The target is a thermonuclease family protein from Rhizobiaceae, possibly just one domain of it. The site is a stretch of β-strands and adjoining loops, with a mix of hydrophobic, aromatic and charged side chains.

Target sequence: MAAEVLRIVDGDTLLVSARPWPQQTVEVFVRLRGIDAPEMKARCRQEREAATAARDRLVRLAGEGTSLLLTNVTGDKYFGRVVADVELPDGSNPAHDLIAAGLALPYDGGRKTSPRCGDAP

The binder is an antibody Fv, starting from: VH: QVQLVQSGAEVKKPGSSVKVSCKASGGSVSQFIIHWVRQAPGQGLEWMGEIFSFFGIIDYNQRFKGRVTITADESTSTAYMELSSLRSEDTAVYYCARGVTTEKKRYVDIWGQGTLVTVSS VL: DIVMTQTPLSLSVTPGQPASISCRSSQSLLDWGDIYSLHWYLQKPGQSPQLLIYEASNRASGVPDRFSGSGSGTDFTLKISRVEAEDVGVYYCMQLFSEQKTFGQGTKLEIK

The two are predicted to dock like this:
């Protein structure tokens, strides 16, 4: 379904206006399938800086007003958020870009096992 | 001004099924989430499930062990809840309610009038 | 499931006096959007529930300012600064944080 970006929340979550049909739109938060971005509110400075870098990258890829294609839309554990595959206008997947840039980790929905705090750059 | 109008009271025998309807006016059921909640006589509120028909997402309270089926018909702006294998403990008032999910508002606000379902021999 | 525990389960209040109802959740209700997904409802006798407070502290449209909500994490409070006869009914807290939505047991408010 077609969507327009309203806001980037963090490195793996966007607010969009989804439009599966020309006359119908719904605002919804979308989590990018398959990745885990650093937490914006992490206790350590290293993770907060990494989170900002991931968010800023996503803003450059898919900032406000960007047209998206959402596919494989499923429910999320949080009320008001869905999980989807996202395609940018150039046919690319921003989740893959963030992993390739080292800004997010692959994530399959399981337990998170790799804390980002405490690692020396 | 969205309103939710439910189908009328029903008397059912144990082992049968009931299907309660919830018609939305002033808006489409596809534009919001419909929750189903029941209240046994003298008891509190129990969430049964929800449908976000815009995305085809349906969630159920696991305590019903697959006895509940929730659907929506966009052409009539009507949601349905079907409860099968009825027991006397299923005697309750059944409510539908609108869930709103926008950037700044995520809550349940508008309730139907309720449908009394009585299960007796 | 997130267990929602209300206290007290019953209140008897003289008109004009304050009332306070507590709701405690078995885990934090702070969601991904920094919103406490805790909501308060009033069910007046013979009526459907009606929304009073959403997201812990926001009054719904048309709700008098004598109603207020507060709290964070796992502990939430509904306050009525001056109870009126029309406030009689059962008050419920509800969480919309998890996939399995749950209500508190309810608090019945009566007038002395």
């Amino acid at each position: 379904m077609a969507a327009e970006v309203l806001r980037i929340v963090d490195g793996d979550t966007l607010l969009v206006s989804a439009r599966p049909w020309p006359q119908q739109t719904v605002e919804v938060f979308v989590r990018l399938r398959g990745i885990d971005a650093p937490e914006m509110k992490a206790r350590c400075r290293q993770e907060r800086e990494a989170a900002t870098a991931a968010r800023d990258r996503l803003v450059r890829l898919a900032g406000e007003g960007t047209s998206l294609l959402l596919t494989n839309v499923t429910g999320d554990k949080y009320f008001g958020r869905v999980v989807a595959d996202v395609e940018l206008p150039d046919g690319s997947n921003p989740a893959h870009d963030l992993i390739a840039a080292g800004l997010a980790l692959p994530y399959d929905g399981g337990r998170k096992t790799s804390p980002r705090c405490g690692d020396a750059p | 001004q969205v309103q939710l109008v439910q189908s009328g009271a029903e008397v059912k025998k144990p082992g049968s099924s009931v299907k309660v309807s919830c018609k939305a006016s002033g808006g489409s059921v596809s534009q919001f989430i419909i929750h189903w909640v029941r209240q046994a006589p003298g008891q509190g509120l129990e969430w049964m499930g929800e449908i976000f028909s815009f995305f085809g997402i349906i969630d159920y309270n696991q305590r019903f062990k697959g006895r509940v089926t929730i659907t929506a018909d966009e052409s009539t702006s009507t949601a349905y809840m079907e409860l099968s294998s009825l027991r006397s403990e299923d005697t309750a008032v059944y409510y539908c309610a609108r869930g709103v999910t926008t950037e700044k508002k995520r809550y349940v606000d508008i309730w139907g009038q309720g449908t009394l379902v009585t299960v007796s021999s | 499931d997130i267990v929602m525990t209300q206290t007290p389960l019953s209140l008897s209040v003289t008109p004009g006096q304050p009332a306070s109802i507590s709701c405690r959740s078995s885990q934090s209700l702070l969601d991904w959007g920094d919103i406490y997904s805790l909501h308060w409802y009033l069910q007046k006798p013979g009526q459907s529930p009606q929304l009073l407070i959403y997201e812990a502290s926001n009054r719904a449209s048309g709700v008098p300012d004598r109603f207020s909500g507060s709290g964070s994490g796992t502990d939430f409070t509904l306050k009525i600064s001056r109870v009126e006869a029309e406030d009689v009914g059962v008050y419920y807290c509800m969480q919309l944080f998890s996939e399995q939505k749950t209500f508190g047991q309810g608090t019945k408010l009566e007038i002395k």

All structures and outcomes here are computed predictions, and none is a lab measurement. H: and L: mark the binder's heavy and light chains, and residues without a prefix belong to the target. Numbering runs sequentially along each chain rather than following an antibody scheme.

In the starting model, CDR-H2 lays H:F52, H:F54, H:F55 and H:I57 across a patch that includes M1, V26, V28, V73 and V82. The target loop from K77 to G80 meets both chains, with H:I33, H:R106 and L:L96 around F79. Salt bridges join H:E103 to R7 and L:D34 to K41. Each variant is built on the running best, which at first is the starting design.

For the L:W32F variant, we'd expect binding to be stronger than the starting design's. This CDR-L1 tryptophan lies against F29, Y78 and R81, and phenylalanine keeps those partners with a smaller ring. Meanwhile H:E103 picks up F29 and no longer sits close to the like-charged E27, and H:Q31 reaches Q24, although L:D34 loses its packing against K41. The smaller aromatic may let the Fv settle more comfortably. L:W32F is carried forward.

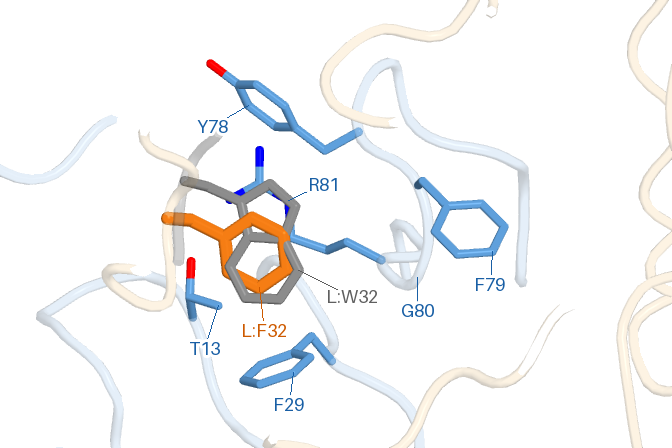
L:W32F beside F29, Y78 and R81, with the old side chain in gray, the new one in orange and target residues in blue. Throughout, dashed lines are the polar contacts of just the one model drawn; the text counts only contacts that most of the models share.

H:S30R + L:E99M appears to have no effect on predicted binding. The CDR-H1 serine has no consistent partner, whereas arginine reaches P20 and W21. In CDR-L3, methionine keeps the glutamate's packing and backbone hydrogen bond with K77 and adds D76. The extra contacts bring no evident benefit, so the running best stays.

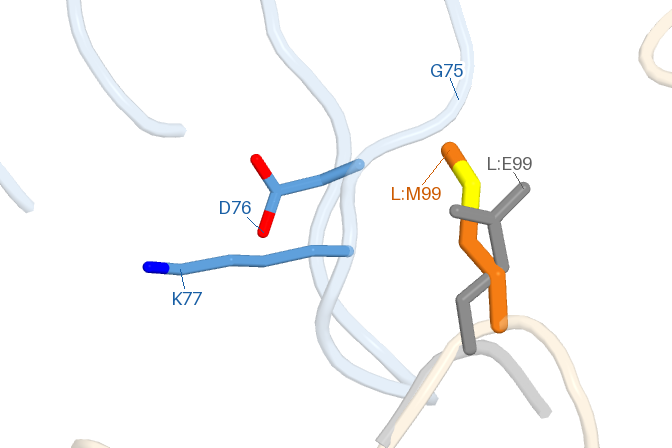
L:E99M with G75, D76 and K77.

L:E99R, compared with the running best, is predicted to preserve affinity. Arginine also keeps K77 and adds D76, while L:D31 comes against Y78 and L:D34 against K41. Even a charge reversal is tolerated, plausibly because the hydrogen bond to K77 runs between backbones and needs no particular side chain. The mutation is not kept.

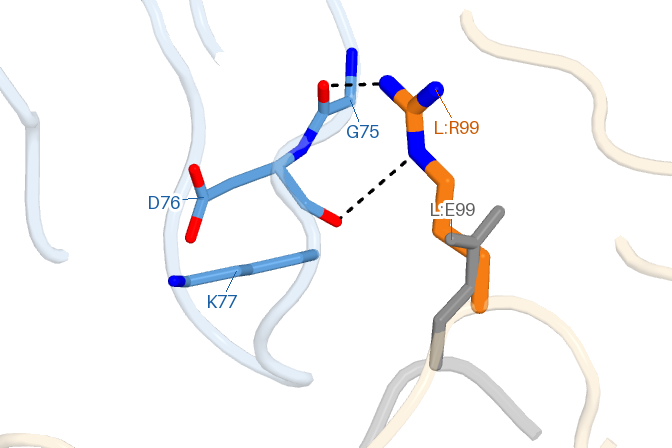
L:E99R next to the G75, D76 and K77 stretch.

With H:G99Y + L:E99S, the modelled consequence for complex formation is no real difference. Tyrosine gives this CDR-H3 position a contact with F79 that glycine lacks, and the light-chain serine holds on to K77 with an added hydrogen bond to its backbone. H:E50 also meets F79, but H:T101 comes away from F79 and G80, and H:I57 from V82. Gains and losses may simply cancel, and neither mutation is kept.

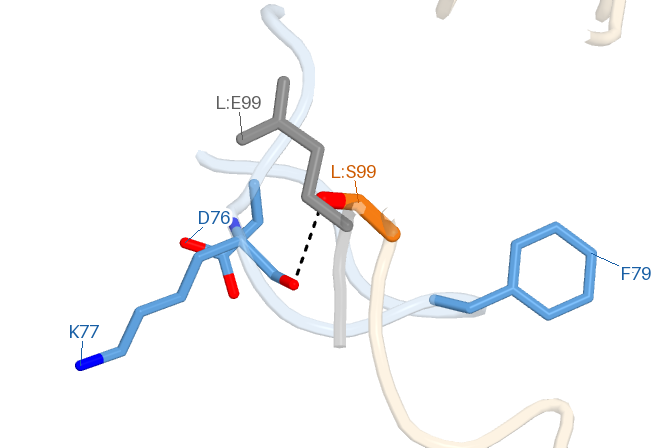
L:E99S with D76, K77 and F79.

For the H:T102Y variant, predicted binding deteriorates. The CDR-H3 threonine rests against E27, and with tyrosine there the complex cannot be placed reliably, so there are no new contacts to interpret. One possibility is that a large ring doesn't fit where the loop runs alongside the target strand. Threonine stays.

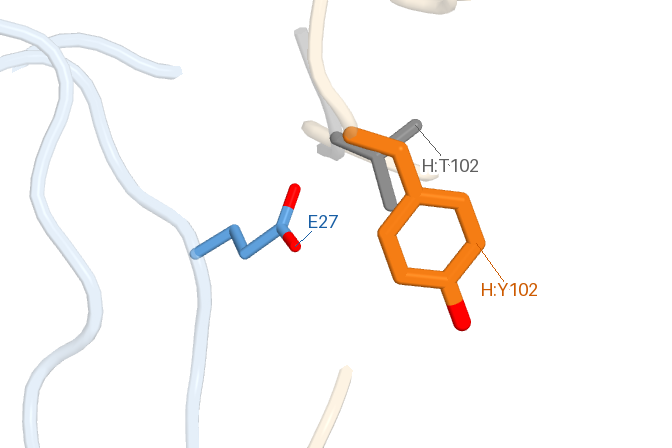
H:T102Y beside E27.

The L:S98D variant is predicted to bind about as tightly as the running best. Serine at this CDR-L3 position only grazes K77, and so does aspartate. An acid near a lysine looks attractive on paper, but no salt bridge appears, and the mutation is left out.

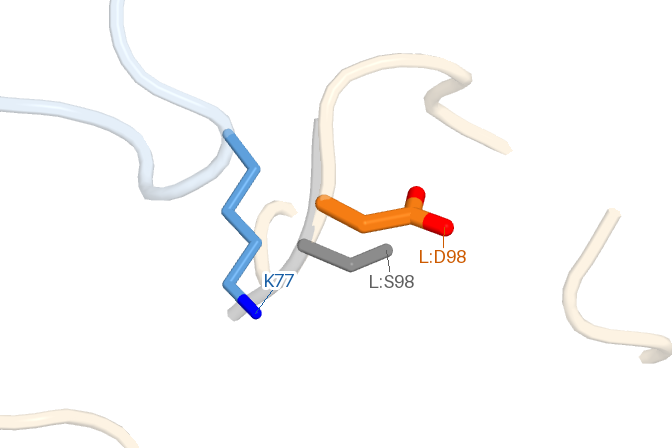
L:S98D near K77.

For H:T102S + L:K101R, we'd expect binding to be stronger than the running best's. Serine lacks threonine's methyl group and only brushes E27 and F29, where threonine sits against E27. In CDR-L3, arginine takes over lysine's contact with F79, and elsewhere H:Q31 loses Q24. A flat guanidinium group may suit an aromatic ring better than lysine's amine does, but this variant alone can't apportion the credit. Both mutations are carried forward.

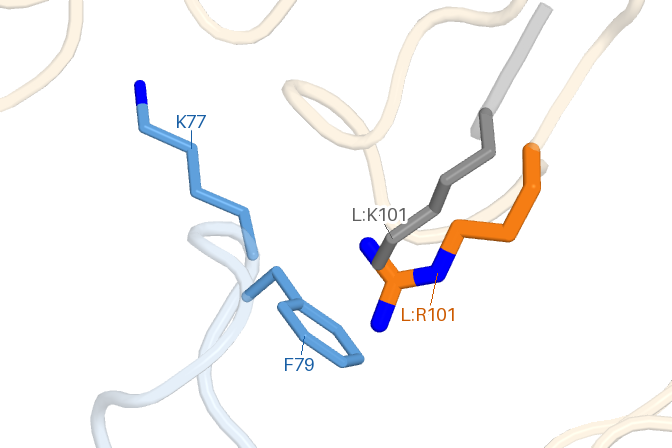
L:K101R with K77 and F79.

H:F55V appears to impair modelled binding severely. The CDR-H2 phenylalanine spans M1, V28, V73 and V82, while valine reaches only M1 and V73. H:E103 also loses F29, though H:Q31 regains Q24. Since valine is still hydrophobic, the likely problem is reach: a short, branched side chain can't cover the same patch as the ring. Phenylalanine stays.

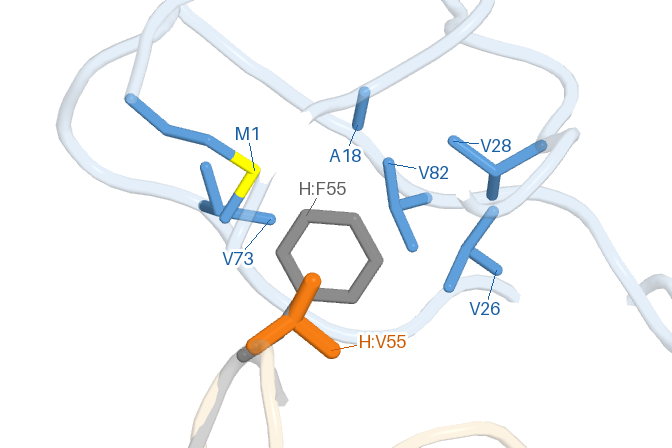
H:F55V among M1, V28, V73 and V82.

L:G33L, compared with the running best, is predicted to enhance affinity. Glycine at this CDR-L1 position makes no lasting contact, whereas leucine lies against F29, which its neighbor L:F32 already touches. The simplest reading is that leucine covers more of the target's aromatic ring at no cost to other contacts. L:G33L joins the running best.

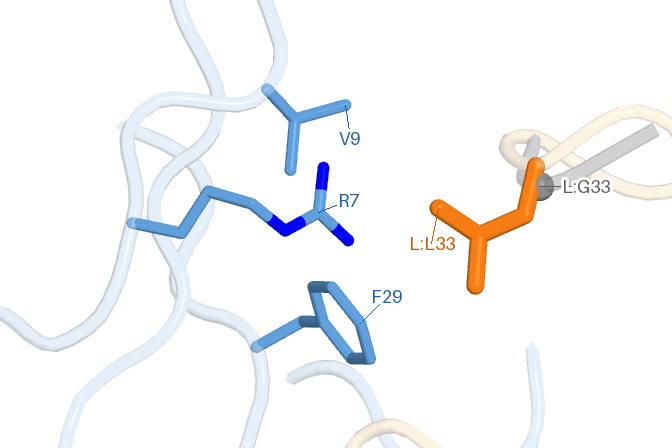
L:G33L with R7, V9 and F29.

For H:I33R, the computed effect on complex formation is a loss. Both isoleucine and arginine touch F79 from CDR-H1, but with arginine the CDR-H3 contacts thin out. H:T101 loses its hydrogen bond to the E27 backbone, and H:R106 leaves F29 and G80. A long, charged side chain may crowd or repel its neighbors around F79, so keeping the local contact isn't enough. Isoleucine is retained.

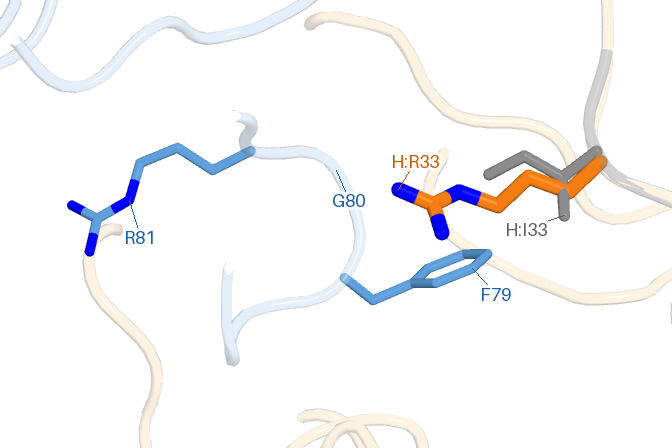
H:I33R by F79, G80 and R81.

For H:V29I + H:S53H, binding probably persists unchanged, going by the prediction. These positions lie in CDR-H1 and CDR-H2, and neither engages the target consistently before or after mutation. That would explain why the added bulk makes little difference. Neither is kept.

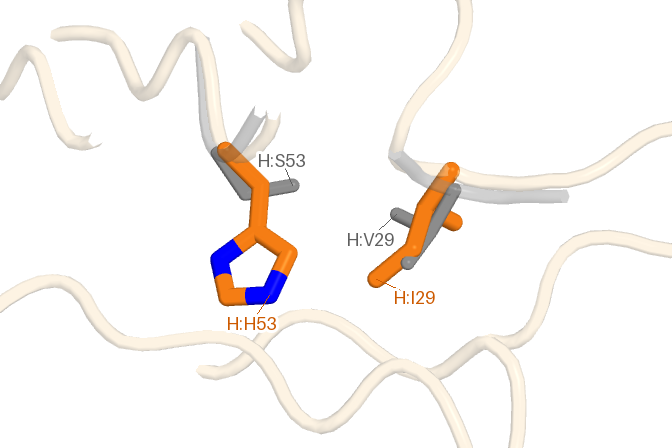
H:V29I + H:S53H, with no target residue close enough to be drawn.

The H:F55I + L:F32D variant is predicted to bind far less tightly than the running best. It removes the heavy-chain ring covering M1, V28, V73 and V82, along with the light-chain ring against T13, F29, Y78 and R81. No trustworthy arrangement of the complex emerges. Isoleucine may share valine's lack of reach, and aspartate would be costly to bury among aromatics, but their effects can't be separated. Both phenylalanines stay.

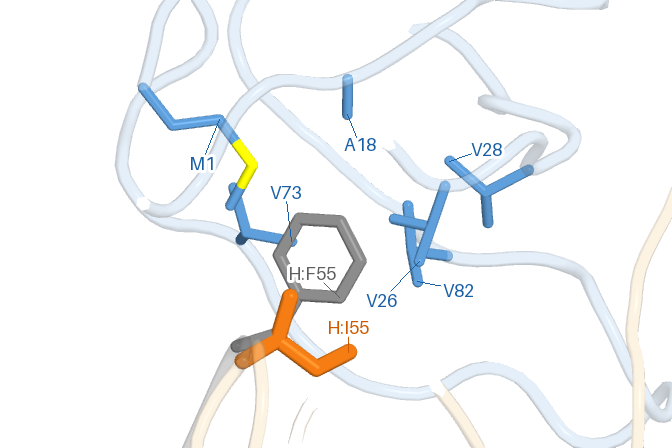
H:F55I with M1, V28, V73 and V82.

For H:F52L + L:D34F, we'd expect binding to be weaker than the running best's. In CDR-H2, leucine fails to keep phenylalanine's contact with V26. In CDR-L1, phenylalanine still lies against K41 but cannot replace aspartate's salt bridge. H:F55 also loses V82 and H:R106 loses G80, while H:F54 gains R19 and the framework residue H:E74 gains W21. Either mutation could account for the drop, and both are set aside.

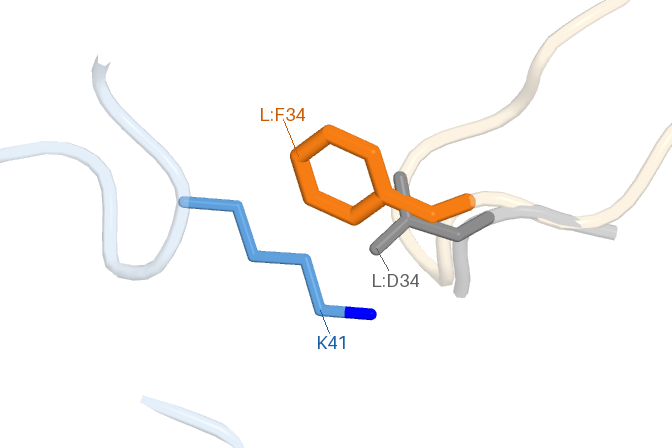
L:D34F beside K41.

H:S102T + H:K104T appears to leave predicted binding where it is. In this comparison serine rests on E27 and the restored threonine only skims E27 and F29, while H:104, also in CDR-H3, has no steady partner either way. Serine and threonine thus look interchangeable at H:102. That hints, without proving it, that L:K101R matters more in the earlier pair. The running best is unchanged.

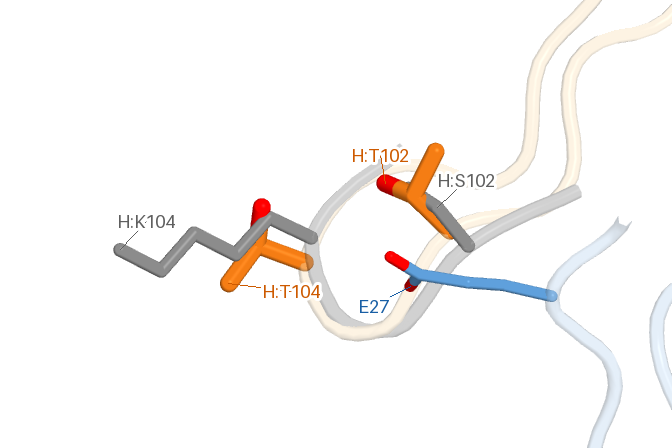
H:S102T + H:K104T with E27.

H:F54I + H:Y107A, compared with the running best, is predicted to enhance affinity. In CDR-H2, isoleucine keeps M1 and V26 and trades A18 for P20, and nearby H:F52 now extends to V28 and V82. In CDR-H3, tyrosine and alanine alike make only glancing contact with F79. Trimming bulk may let H:F52 seat more fully on the valines, though it's unclear which mutation is responsible. Both are carried forward.

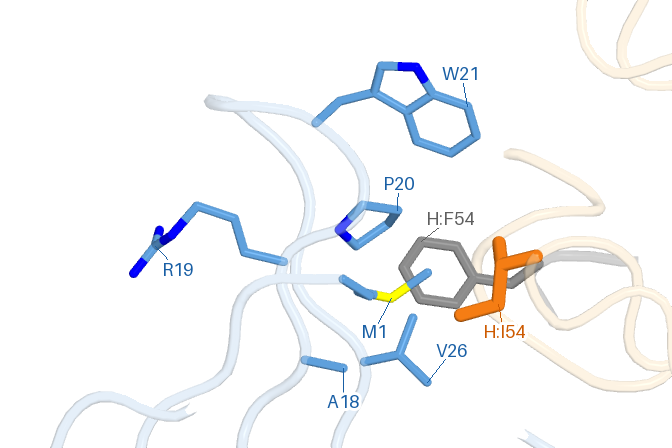
H:F54I among M1, A18, P20 and V26.

With H:F52N + L:R101S, the expected result for complex formation is a loss. The small, polar asparagine gives up phenylalanine's hold on V26, V28 and V82, and serine doesn't reach F79 as arginine does. CDR-H3 loosens too, losing the H:T101 hydrogen bond and H:S102 packing at E27, plus the H:R106 contact with F29. H:T101 gains F79 and L:E99 makes its backbone hydrogen bond to K77, apparently without compensating. Lost packing at either mutated position could explain the result, and neither mutation is kept.

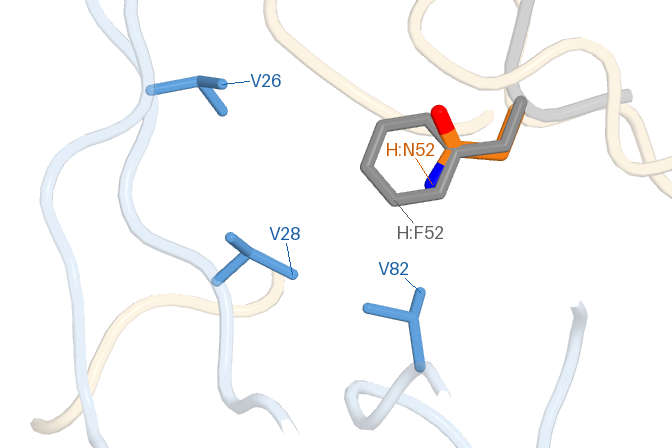
H:F52N facing V26, V28 and V82.

For H:I57H + L:D31Y, modelled binding deteriorates sharply. The CDR-H2 isoleucine covers T74, G75 and V82, while the more polar histidine keeps only G75. Its neighbors suffer as well, with H:F52 losing V28 and V82 and H:I54 losing M1. In CDR-L1, tyrosine keeps aspartate's contact with Y78 and adds packing against F79 and a hydrogen bond to its backbone. The contacts point to disrupted CDR-H2 packing, but the tyrosine could contribute by shifting the Fv. Both are left out.

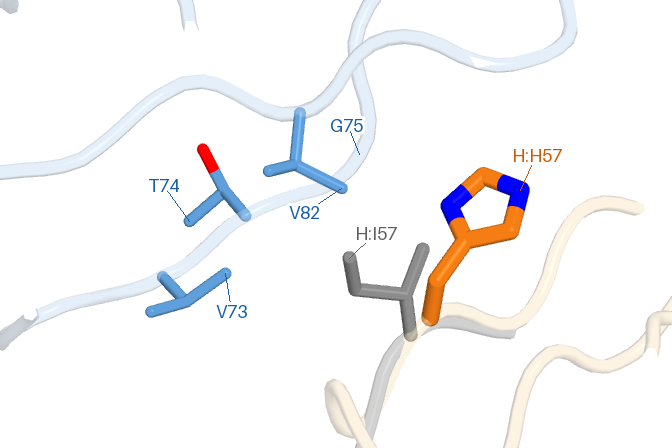
H:I57H with V73, T74, G75 and V82.

The best design overall carries H:F54I + H:T102S + H:Y107A + L:W32F + L:G33L + L:K101R. It is predicted to bind far better than the starting design, and its interface is modelled with confidence.

Final sequence: VH: QVQLVQSGAEVKKPGSSVKVSCKASGGSVSQFIIHWVRQAPGQGLEWMGEIFSIFGIIDYNQRFKGRVTITADESTSTAYMELSSLRSEDTAVYYCARGVTSEKKRAVDIWGQGTLVTVSS VL: DIVMTQTPLSLSVTPGQPASISCRSSQSLLDFLDIYSLHWYLQKPGQSPQLLIYEASNRASGVPDRFSGSGSGTDFTLKISRVEAEDVGVYYCMQLFSEQRTFGQGTKLEIK

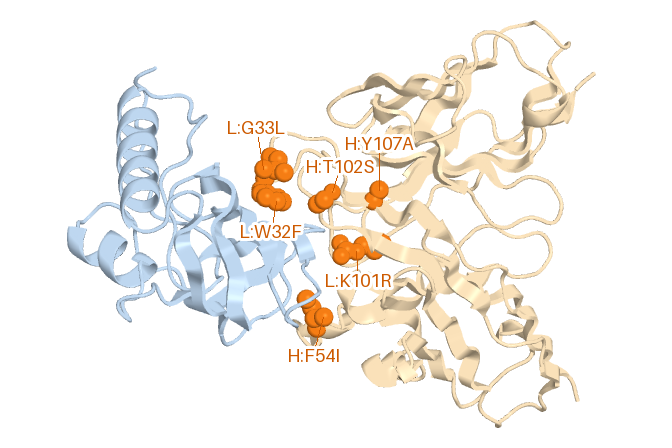
The whole final complex, with the target in pale blue, the binder in pale orange and side chains that differ from the start as orange spheres.

Against this target, the predictions favor well-fitted hydrophobic cover over M1, V26, V28, V73 and V82. That means phenylalanine at H:55, where the evidence is most direct, and, judging from paired mutations, phenylalanine at H:52 and isoleucine at H:54 and H:57. They also favor enclosing the target's aromatics, with L:F32 against F29 and Y78, L:L33 on F29, and H:I33 and probably L:R101 on F79. The best model keeps acids at H:103 and L:34 opposite R7 and K41, though neither salt bridge is tested on its own. H:102 does best with a small residue such as serine or threonine.

The predictions disfavor shortening H:55, putting arginine at H:33 or placing a bulky ring at H:102. Variants that remove the ring at H:52 or put polar residues at H:57 or L:32 also fare poorly, each alongside another mutation. The substitutions tried at L:98 and L:99 make little difference, even when they add contacts, so the hydrophobic patch and the target's aromatic rings deserve attention first.